User: A tryptophan sits in a loop between helical stretches of my target, a PepSY domain-containing protein from Bradyrhizobium. How does a nanobody meet it?

Target sequence: MNPHALIHKLAAFKGWQLIKAIDDIKSIVEPLGYSVNVTGGLVNVGSIDNEPTRLNVRIDADSIIKSFSIG

Starting nanobody: QVQLQESGGGTVQPGGSLKLSCSAAPESFSRLRAVGWFRQAPGQEREFVAGIRLLAGRTYYADSVKGRFTISRDNAMNAVYLQMNSVKAEDTAVYYCAAALMGPDEDNENEYDYWGQGTQVTVSS

Here is the predicted structure of the unmutated complex.
């Protein structure tokens, strides 16, 4: 599955509480070789790194999933 | 506004097999995120049987049915199935299909948004 198609599939988890979705997300992406990184409302882009096999899950202060990115 | 259609109930002998089906219209089905089967025998509380997370494909089973029942999905048919094998007298109940728009705690019936009307399964010799 290409990264764009994966992000599109994962968009269905937007609005979920992270704790209710995280195991499902991992079960989808870890077999494809991705690691899961959770970022809060305090976005940490301190190194401006780009890891091609890292799935970033951005949550708000209430742990509600807002978006997904790869890198 | 999701209508769940259950089918496949009936009478089966002990040790036999039966397949239950739960379906919805394509537009409704595509919005569902989880489906669970619950059952209620006369004089008993409704109990969780099996569930599936539709996006991830993860499945869950009550201990009483593990190894005998299998829940699966068919996205082309907009359906979820409960394959009941090696059935026992204690499996006699009304079986309800339930669906959620968001991932529920699997055995928490209050987190399922839509319910079928139930289908009777009777295990008798």
């Amino acid at each position: 599955m290409n990264p764009h198609a994966l992000i599109h599939k994962l968009a269905a988890f937007k609005g979920w509480q992270l704790i209710k979705a995280i195991d499902d997300i991992k079960s989808i992406v870890e077999p494809l070789g991705y690691s899961v990184n959770v970022t809060g409302g305090l976005v940490n882009v301190g190194s401006i790194d780009n890891e091609p096999t890292r799935l970033n899950v951005r949550i708000d202060a209430d742990s509600i999933i807002k978006s997904f990115s790869i890198g | 506004q999701v209508q769940l259609q259950e089918s496949g109930g009936g009478t089966v002998q002990p040790g036999g097999s039966l397949k239950l089906s739960c379906s919805a219209a394509p537009e409704s089905f595509s919005r569902l995120r989880a489906v669970g089967w619950f059952r209620q025998a006369p004089g008993q509380e409704r109990e969780f049987v099996a569930g599936i997370r539709l996006l991830a494909g993860r499945t869950y089973y009550a201990d009483s049915v593990k190894g005998r029942f299998t829940i699966s999905r068919d996205n082309a048919m907009n359906a979820v199935y409960l394959q009941m094998n090696s059935v026992k007298a204690e499996d006699t109940a009304v079986y309800y299909c339930a669906a959620a728009l968001m991932g529920p705690d699997e055995d928490n019936e209050n987190e399922y948004d839509y319910w079928g009307q139930g289908t009777q399964v009777t295990v008798s010799s």

Expert: That tryptophan is W16, and binder residues R33 in CDR1 and M102 in CDR3 rest against it. CDR2 addresses the target's helices: L55 lies on A12 and F13, A56 on D24 and I28, and R58 along D23, D24 and S27. Both R53 and R58 form salt bridges with D24, and R53 also hydrogen-bonds to the backbone of K20. From CDR3, D105 and E111 pair with the charge of K20.

Numbering runs sequentially along each chain, without an antibody scheme. Every structure and binding outcome here comes from computation, with no measurement behind it.

User: Each step mutates the incumbent, the best design so far. What does L55F+A56S+G103Q do?

Expert: Predicted binding is weaker. The variant has no reliable placement on the target, so its new contacts are unknown. It enlarges the binder residue facing A12 and F13, puts a hydroxyl near I28, and adds a side chain where glycine only grazes W16 and K20. Any of these could be responsible.

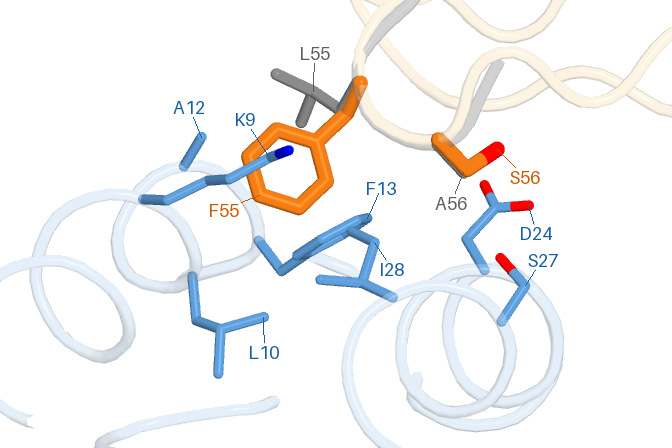
L55F and A56S overlaid on the earlier pose near A12, F13, D24 and I28, with old side chains gray, new ones orange and target residues blue. In every panel, a dashed line is a polar contact in that particular model; the description keeps to bonds found in a majority of the models.

User: How about M102Q, in CDR3?

Expert: Predicted affinity is essentially unchanged, so the incumbent stays. Glutamine lies against the target's W16 as methionine does. Both are unbranched and similar in length, which may let a polar amide cover the ring about as well.

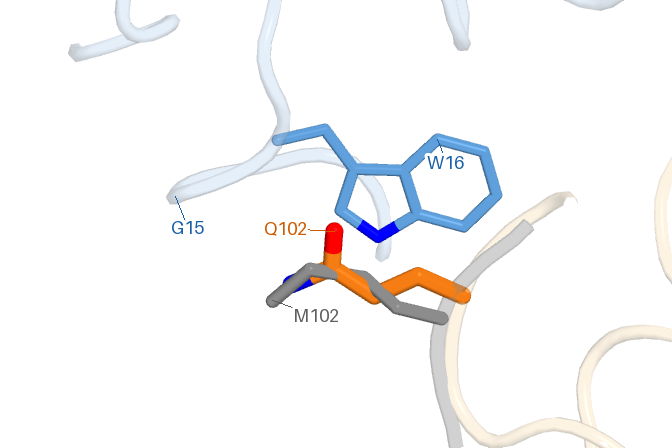
M102Q beside target residues G15 and W16.

User: And R53L+L55H+G103L?

Expert: This is a poorer predicted binder, with no dependable bound arrangement. Leucine cannot supply R53's salt bridge to D24 or its hydrogen bond to K20, histidine brings polarity to the A12 and F13 patch, and position 103 gains bulk. Their effects cannot be separated.

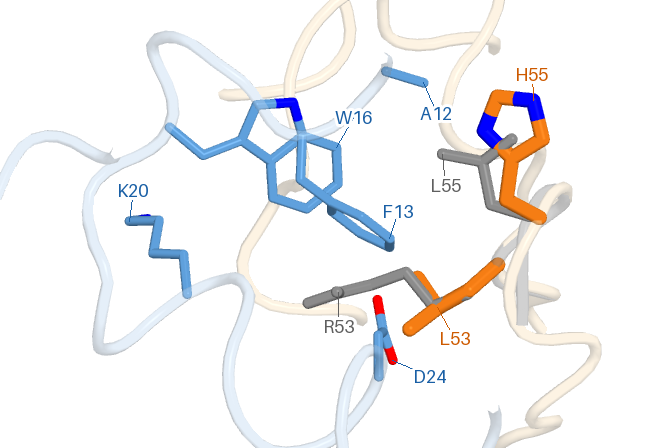
R53L and L55H superimposed on the earlier pose, with target A12, F13, K20 and D24.

User: What happens with R53P+L55I+R58L, all in CDR2?

Expert: The modelled interface deteriorates, and the nanobody's position becomes uncertain. Both arginines that pair with the target's D24 disappear, proline constrains the backbone, and the side chain on A12 and F13 changes shape. Leaving D24 without a partner is a plausible cause, though no mutation is isolated.

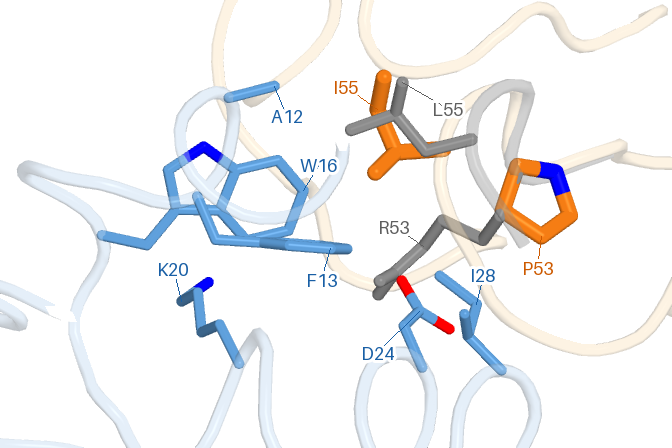
R53P and L55I laid over the earlier pose, near target F13, W16, K20 and D24.

User: What about R33G, in CDR1?

Expert: It is predicted to bind better and becomes the incumbent. Arginine leans on the target's W16, whereas glycine hardly reaches it. Losing a contact does not itself explain a gain, but removing a long, charged side chain may let the ring settle more comfortably among the binder's loops.

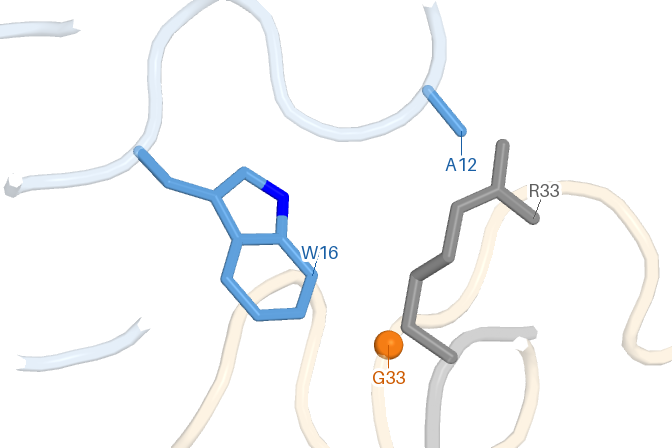
R33G with target residues A12 and W16.

User: With G33 in place, what does G103D do?

Expert: Predicted binding is much weaker. Glycine just brushes the target's W16 and K20, and with aspartate no trustworthy complex emerges. An acid near a lysine sounds attractive, but this spot may lack room for a side chain, or CDR3 may need glycine's backbone freedom.

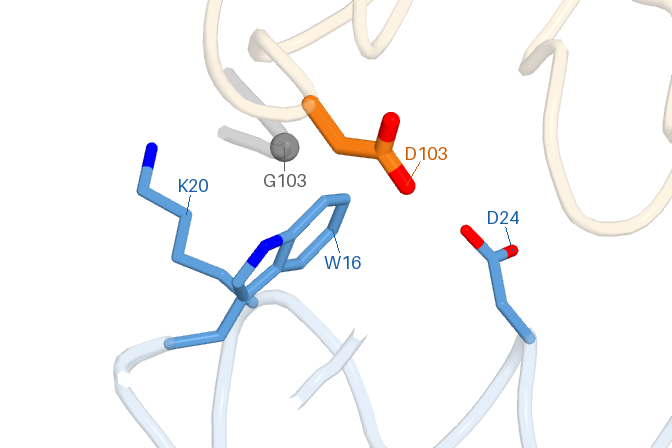
G103D near target W16, K20 and D24.

User: And M102L?

Expert: Predicted affinity is far lower. Leucine still sits against the target's W16, so the contacts do not explain the drop. Since glutamine is tolerated here, side-chain shape may count for more than hydrophobicity.

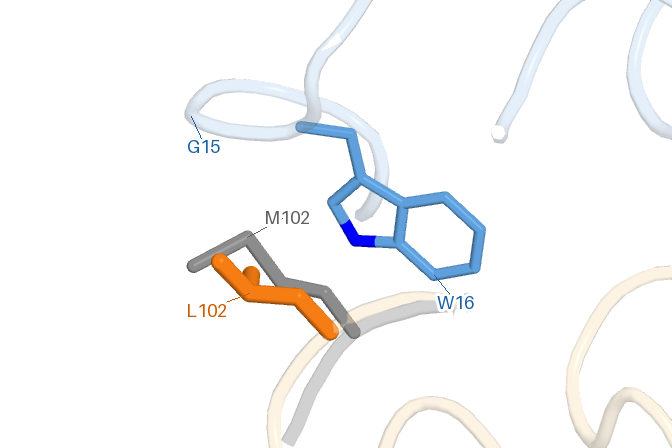
M102L next to G15 and W16 of the target.

User: How does R58E+M102R+E111M fare?

Expert: It is a much poorer predicted binder, and its docking is unresolved. The mutations put an acid facing the target's D23 and D24, add positive charge beside W16, and remove E111's salt bridge partner role toward K20. Electrostatic mismatch is a reasonable guess, without singling out any of them.

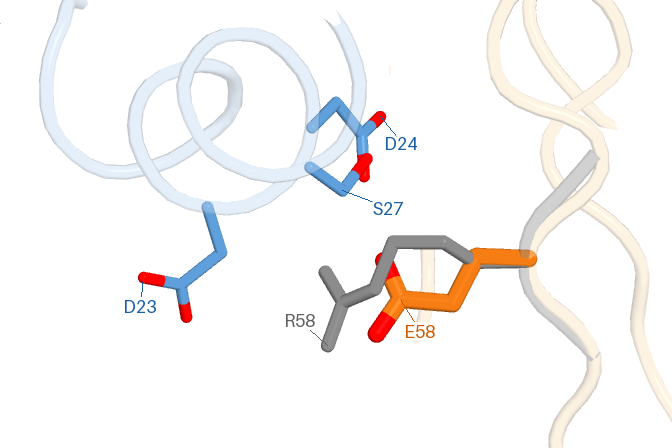
R58E overlaid on the earlier pose, facing target D23, D24 and S27.

User: What about R53N on its own?

Expert: The modelled interface deteriorates sharply, leaving no credible binding geometry. Arginine spans the target's D24 side chain and K20 backbone. Asparagine can donate hydrogen bonds, but it is short and neutral, which suggests that reach, charge or both matter here.

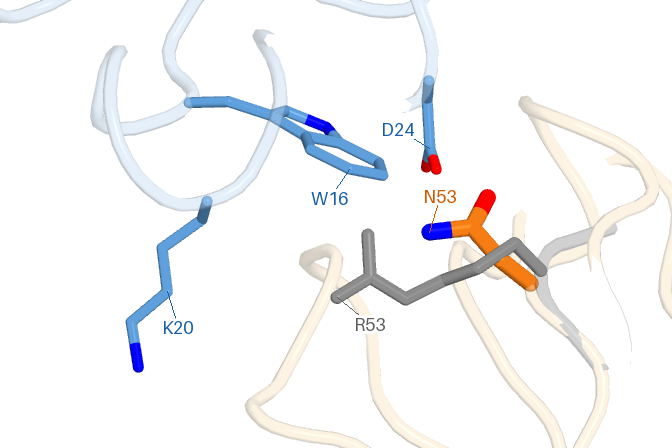
R53N with target W16, K20 and D24.

User: And L55I on its own?

Expert: Predicted binding is stronger, making this the new incumbent. In the G33 design, leucine touches the target's K9, F13 and I28, while isoleucine settles on A12, F13 and W16. Branching closer to the backbone may suit that nonpolar patch. The gain comes even though R53 loses its hydrogen bond to K20 and D105 loses its salt bridge. L55I also appears in an earlier losing combination, which shows how little such a result says about each member.

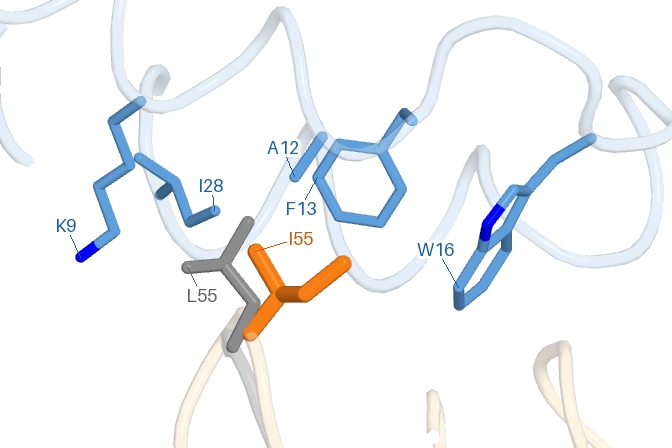
L55I among target residues K9, A12, F13, W16 and I28.

User: From there, what does A56Y+Y60N+G103S give?

Expert: It is predicted to bind far worse, and no convincing complex forms in the model. Binder A56 fits against D24 and I28, where a tyrosine ring could be too large. Y60 has no consistent target contact, and G103 again acquires a side chain. Crowding is possible, but the cause stays open.

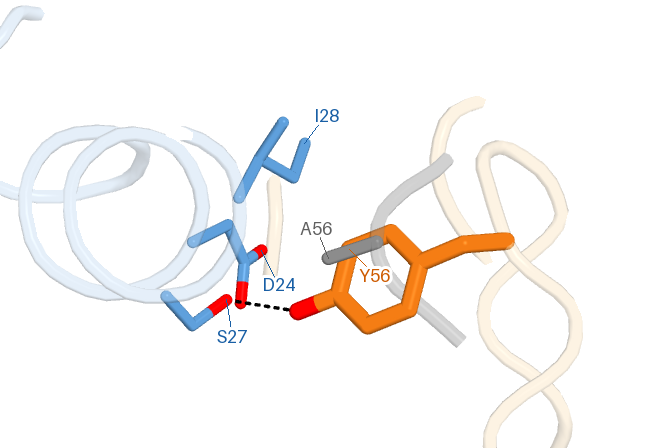
A56Y beside target D24, S27 and I28.

User: What about R58L alone?

Expert: Predicted affinity holds about level, and the incumbent keeps R58. Arginine runs along the target's D23, D24 and S27 and forms a salt bridge with D24, whereas leucine touches only S27. That bridge therefore looks dispensable, at least while R53 is there to pair with D24.

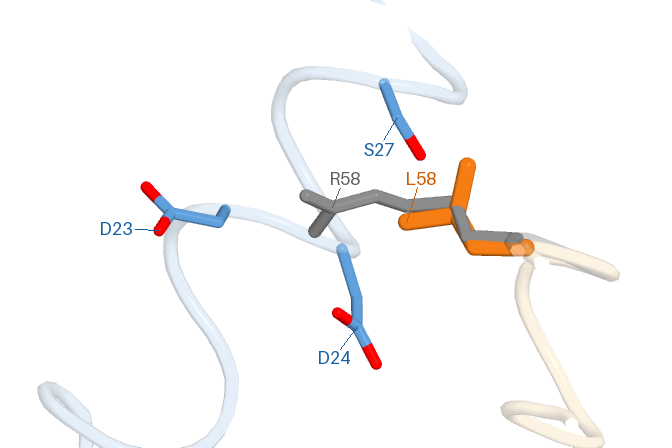
R58L alongside target D23, D24 and S27.

User: How about M102I+D105M+N110E, all in CDR3?

Expert: The modelled interface improves, and all of these mutations pass into the incumbent. I102 lies against the target's W16 and K20, as M102 does by this stage. D105 no longer has a lasting contact, but M105 reaches I19 and K20. Position 110 stays off the target with either residue, and R53 regains its hydrogen bond to the K20 backbone.

Methionine suits both an isoleucine and the hydrocarbon stem of a lysine, so the added nonpolar contact is an appealing explanation. Still, no variant tests it separately.

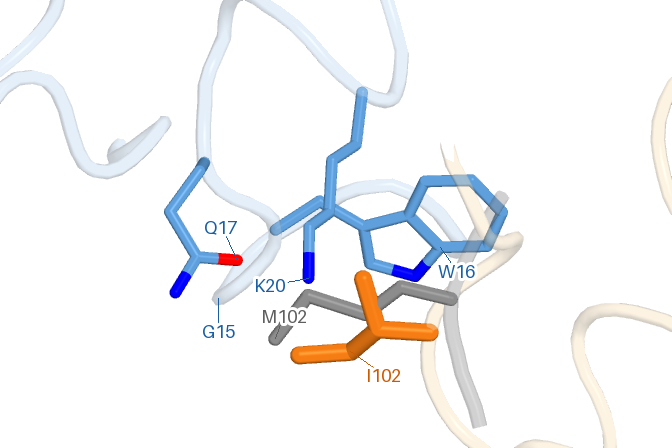
M102I with target G15, W16, Q17 and K20.

User: What follows from I55V+L101F+I102V?

Expert: Predicted binding is far weaker. V55 keeps the target's A12 and F13 but loses W16, and V102 keeps W16 but loses K20. F101 only skims W16, like the leucine it replaces, while M105 comes away from I19 and K20. Each valine is a carbon short of isoleucine, so underfilling may contribute, though the phenylalanine could too.

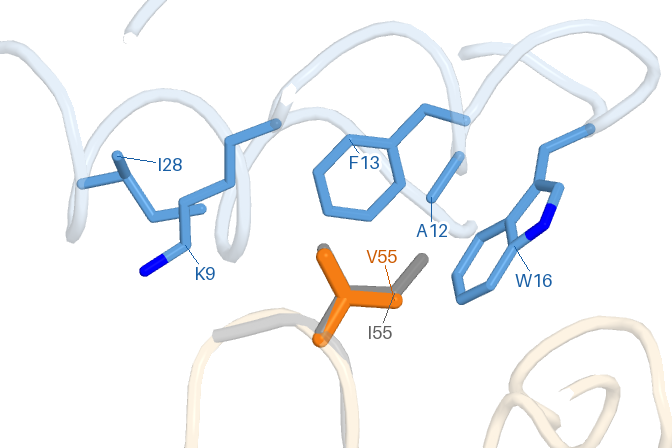
I55V near target A12, F13 and W16.

User: Back in CDR1, what does G33W do?

Expert: This is a far poorer predicted binder. Glycine leaves the target's W16 almost untouched, and tryptophan yields no well-defined complex. Together with glycine outperforming arginine, this suggests that bulk at position 33 gets in the way of W16.

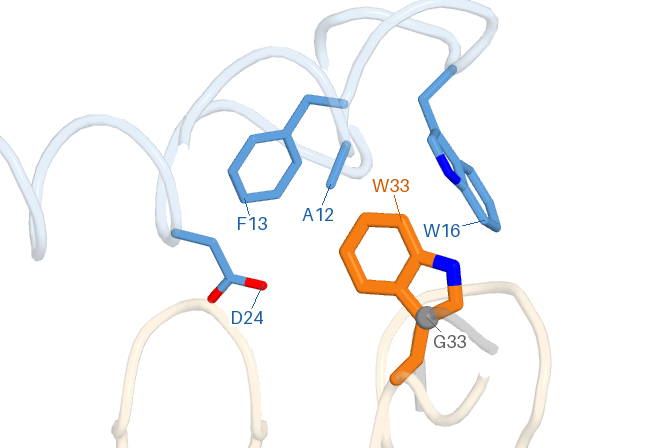
G33W with target A12, F13, W16 and D24.

User: And R53Y?

Expert: Predicted affinity is much lower, and the binding mode becomes unclear. Tyrosine is long and has a hydroxyl, but it cannot form arginine's salt bridge to the target's D24, and its rigid ring may not find the K20 backbone. As with asparagine, a neutral hydrogen-bond donor appears insufficient.

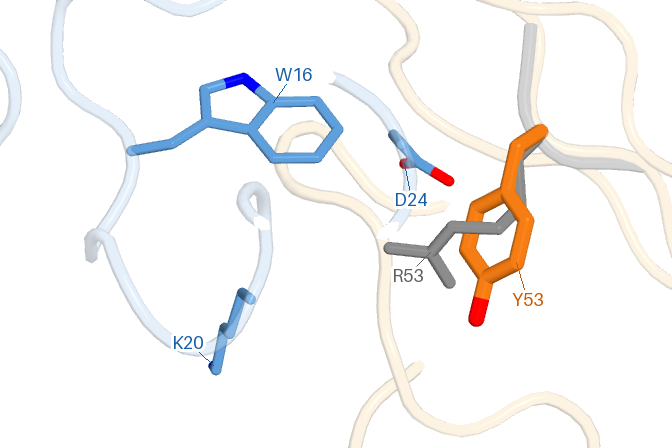
R53Y superimposed on the earlier pose, by target W16, K20 and D24.

User: What about L101Q?

Expert: Predicted binding is about the same, so L101 remains. Leucine and glutamine both make only glancing contact with the target's W16. The position seems peripheral enough to accept a polar side chain.

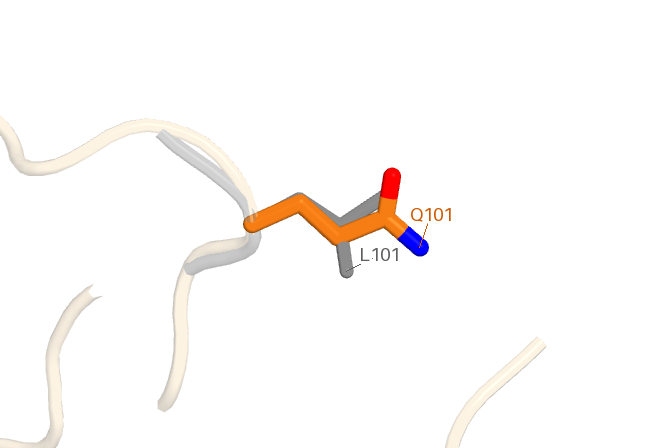
L101Q, with no target residue near enough to be drawn.

User: And G103P?

Expert: The variant is predicted to bind much worse. Proline presses against the target's W16, which glycine scarcely meets, so added contact is no guarantee of improvement. Its ring fills space and restricts the backbone, consistent with the idea that CDR3 needs room or flexibility here.

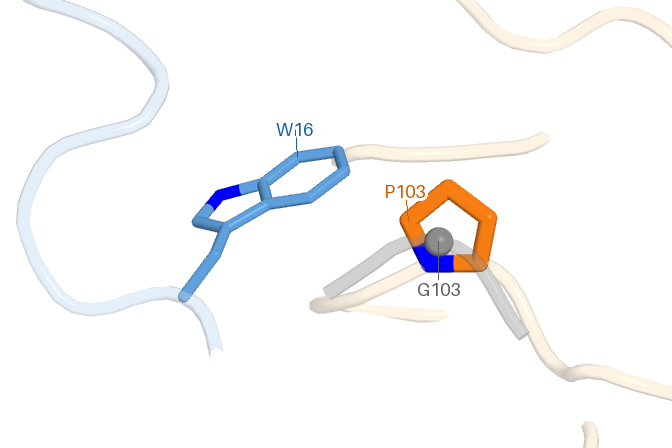
G103P beside the target's W16.

User: Which design is best overall?

Expert: The incumbent, carrying R33G+L55I+M102I+D105M+N110E. Its predicted binding is far stronger than the starting nanobody's, although confidence in the modelled interface is only moderate.

Final sequence: QVQLQESGGGTVQPGGSLKLSCSAAPESFSRLGAVGWFRQAPGQEREFVAGIRLIAGRTYYADSVKGRFTISRDNAMNAVYLQMNSVKAEDTAVYYCAAALIGPMEDNEEEYDYWGQGTQVTVSS

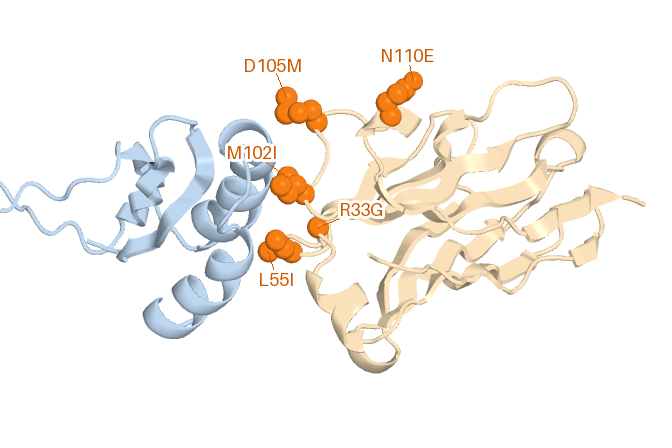
The whole final complex, with the target pale blue, the binder pale orange and side chains that differ from the start as orange spheres.

User: So what does this target want from a binder?

Expert: The predictions favor fitted nonpolar side chains around the target's W16, together with an arginine reaching D24. Binder R53 provides that salt bridge and a hydrogen bond to the K20 backbone, and every variant replacing it is predicted to bind worse. R58 also pairs with D24, but leucine does about as well there.

At position 55, isoleucine is preferred to leucine and covers A12, F13 and W16. Small A56 fits against D24 and I28, though its replacements appear only in combinations. In CDR3, I102 on W16 and K20 and M105 on I19 and K20 are favored as part of a set with E110. Position 101 tolerates glutamine.

The predictions also favor glycine at positions 33 and 103, both close to W16. They argue against bulk at 33, against aspartate or proline at 103, against leucine at 102, and against neutral substitutes for R53. More tentatively, they discourage trimming the isoleucines to valine or pointing an acid at the target's D23 and D24.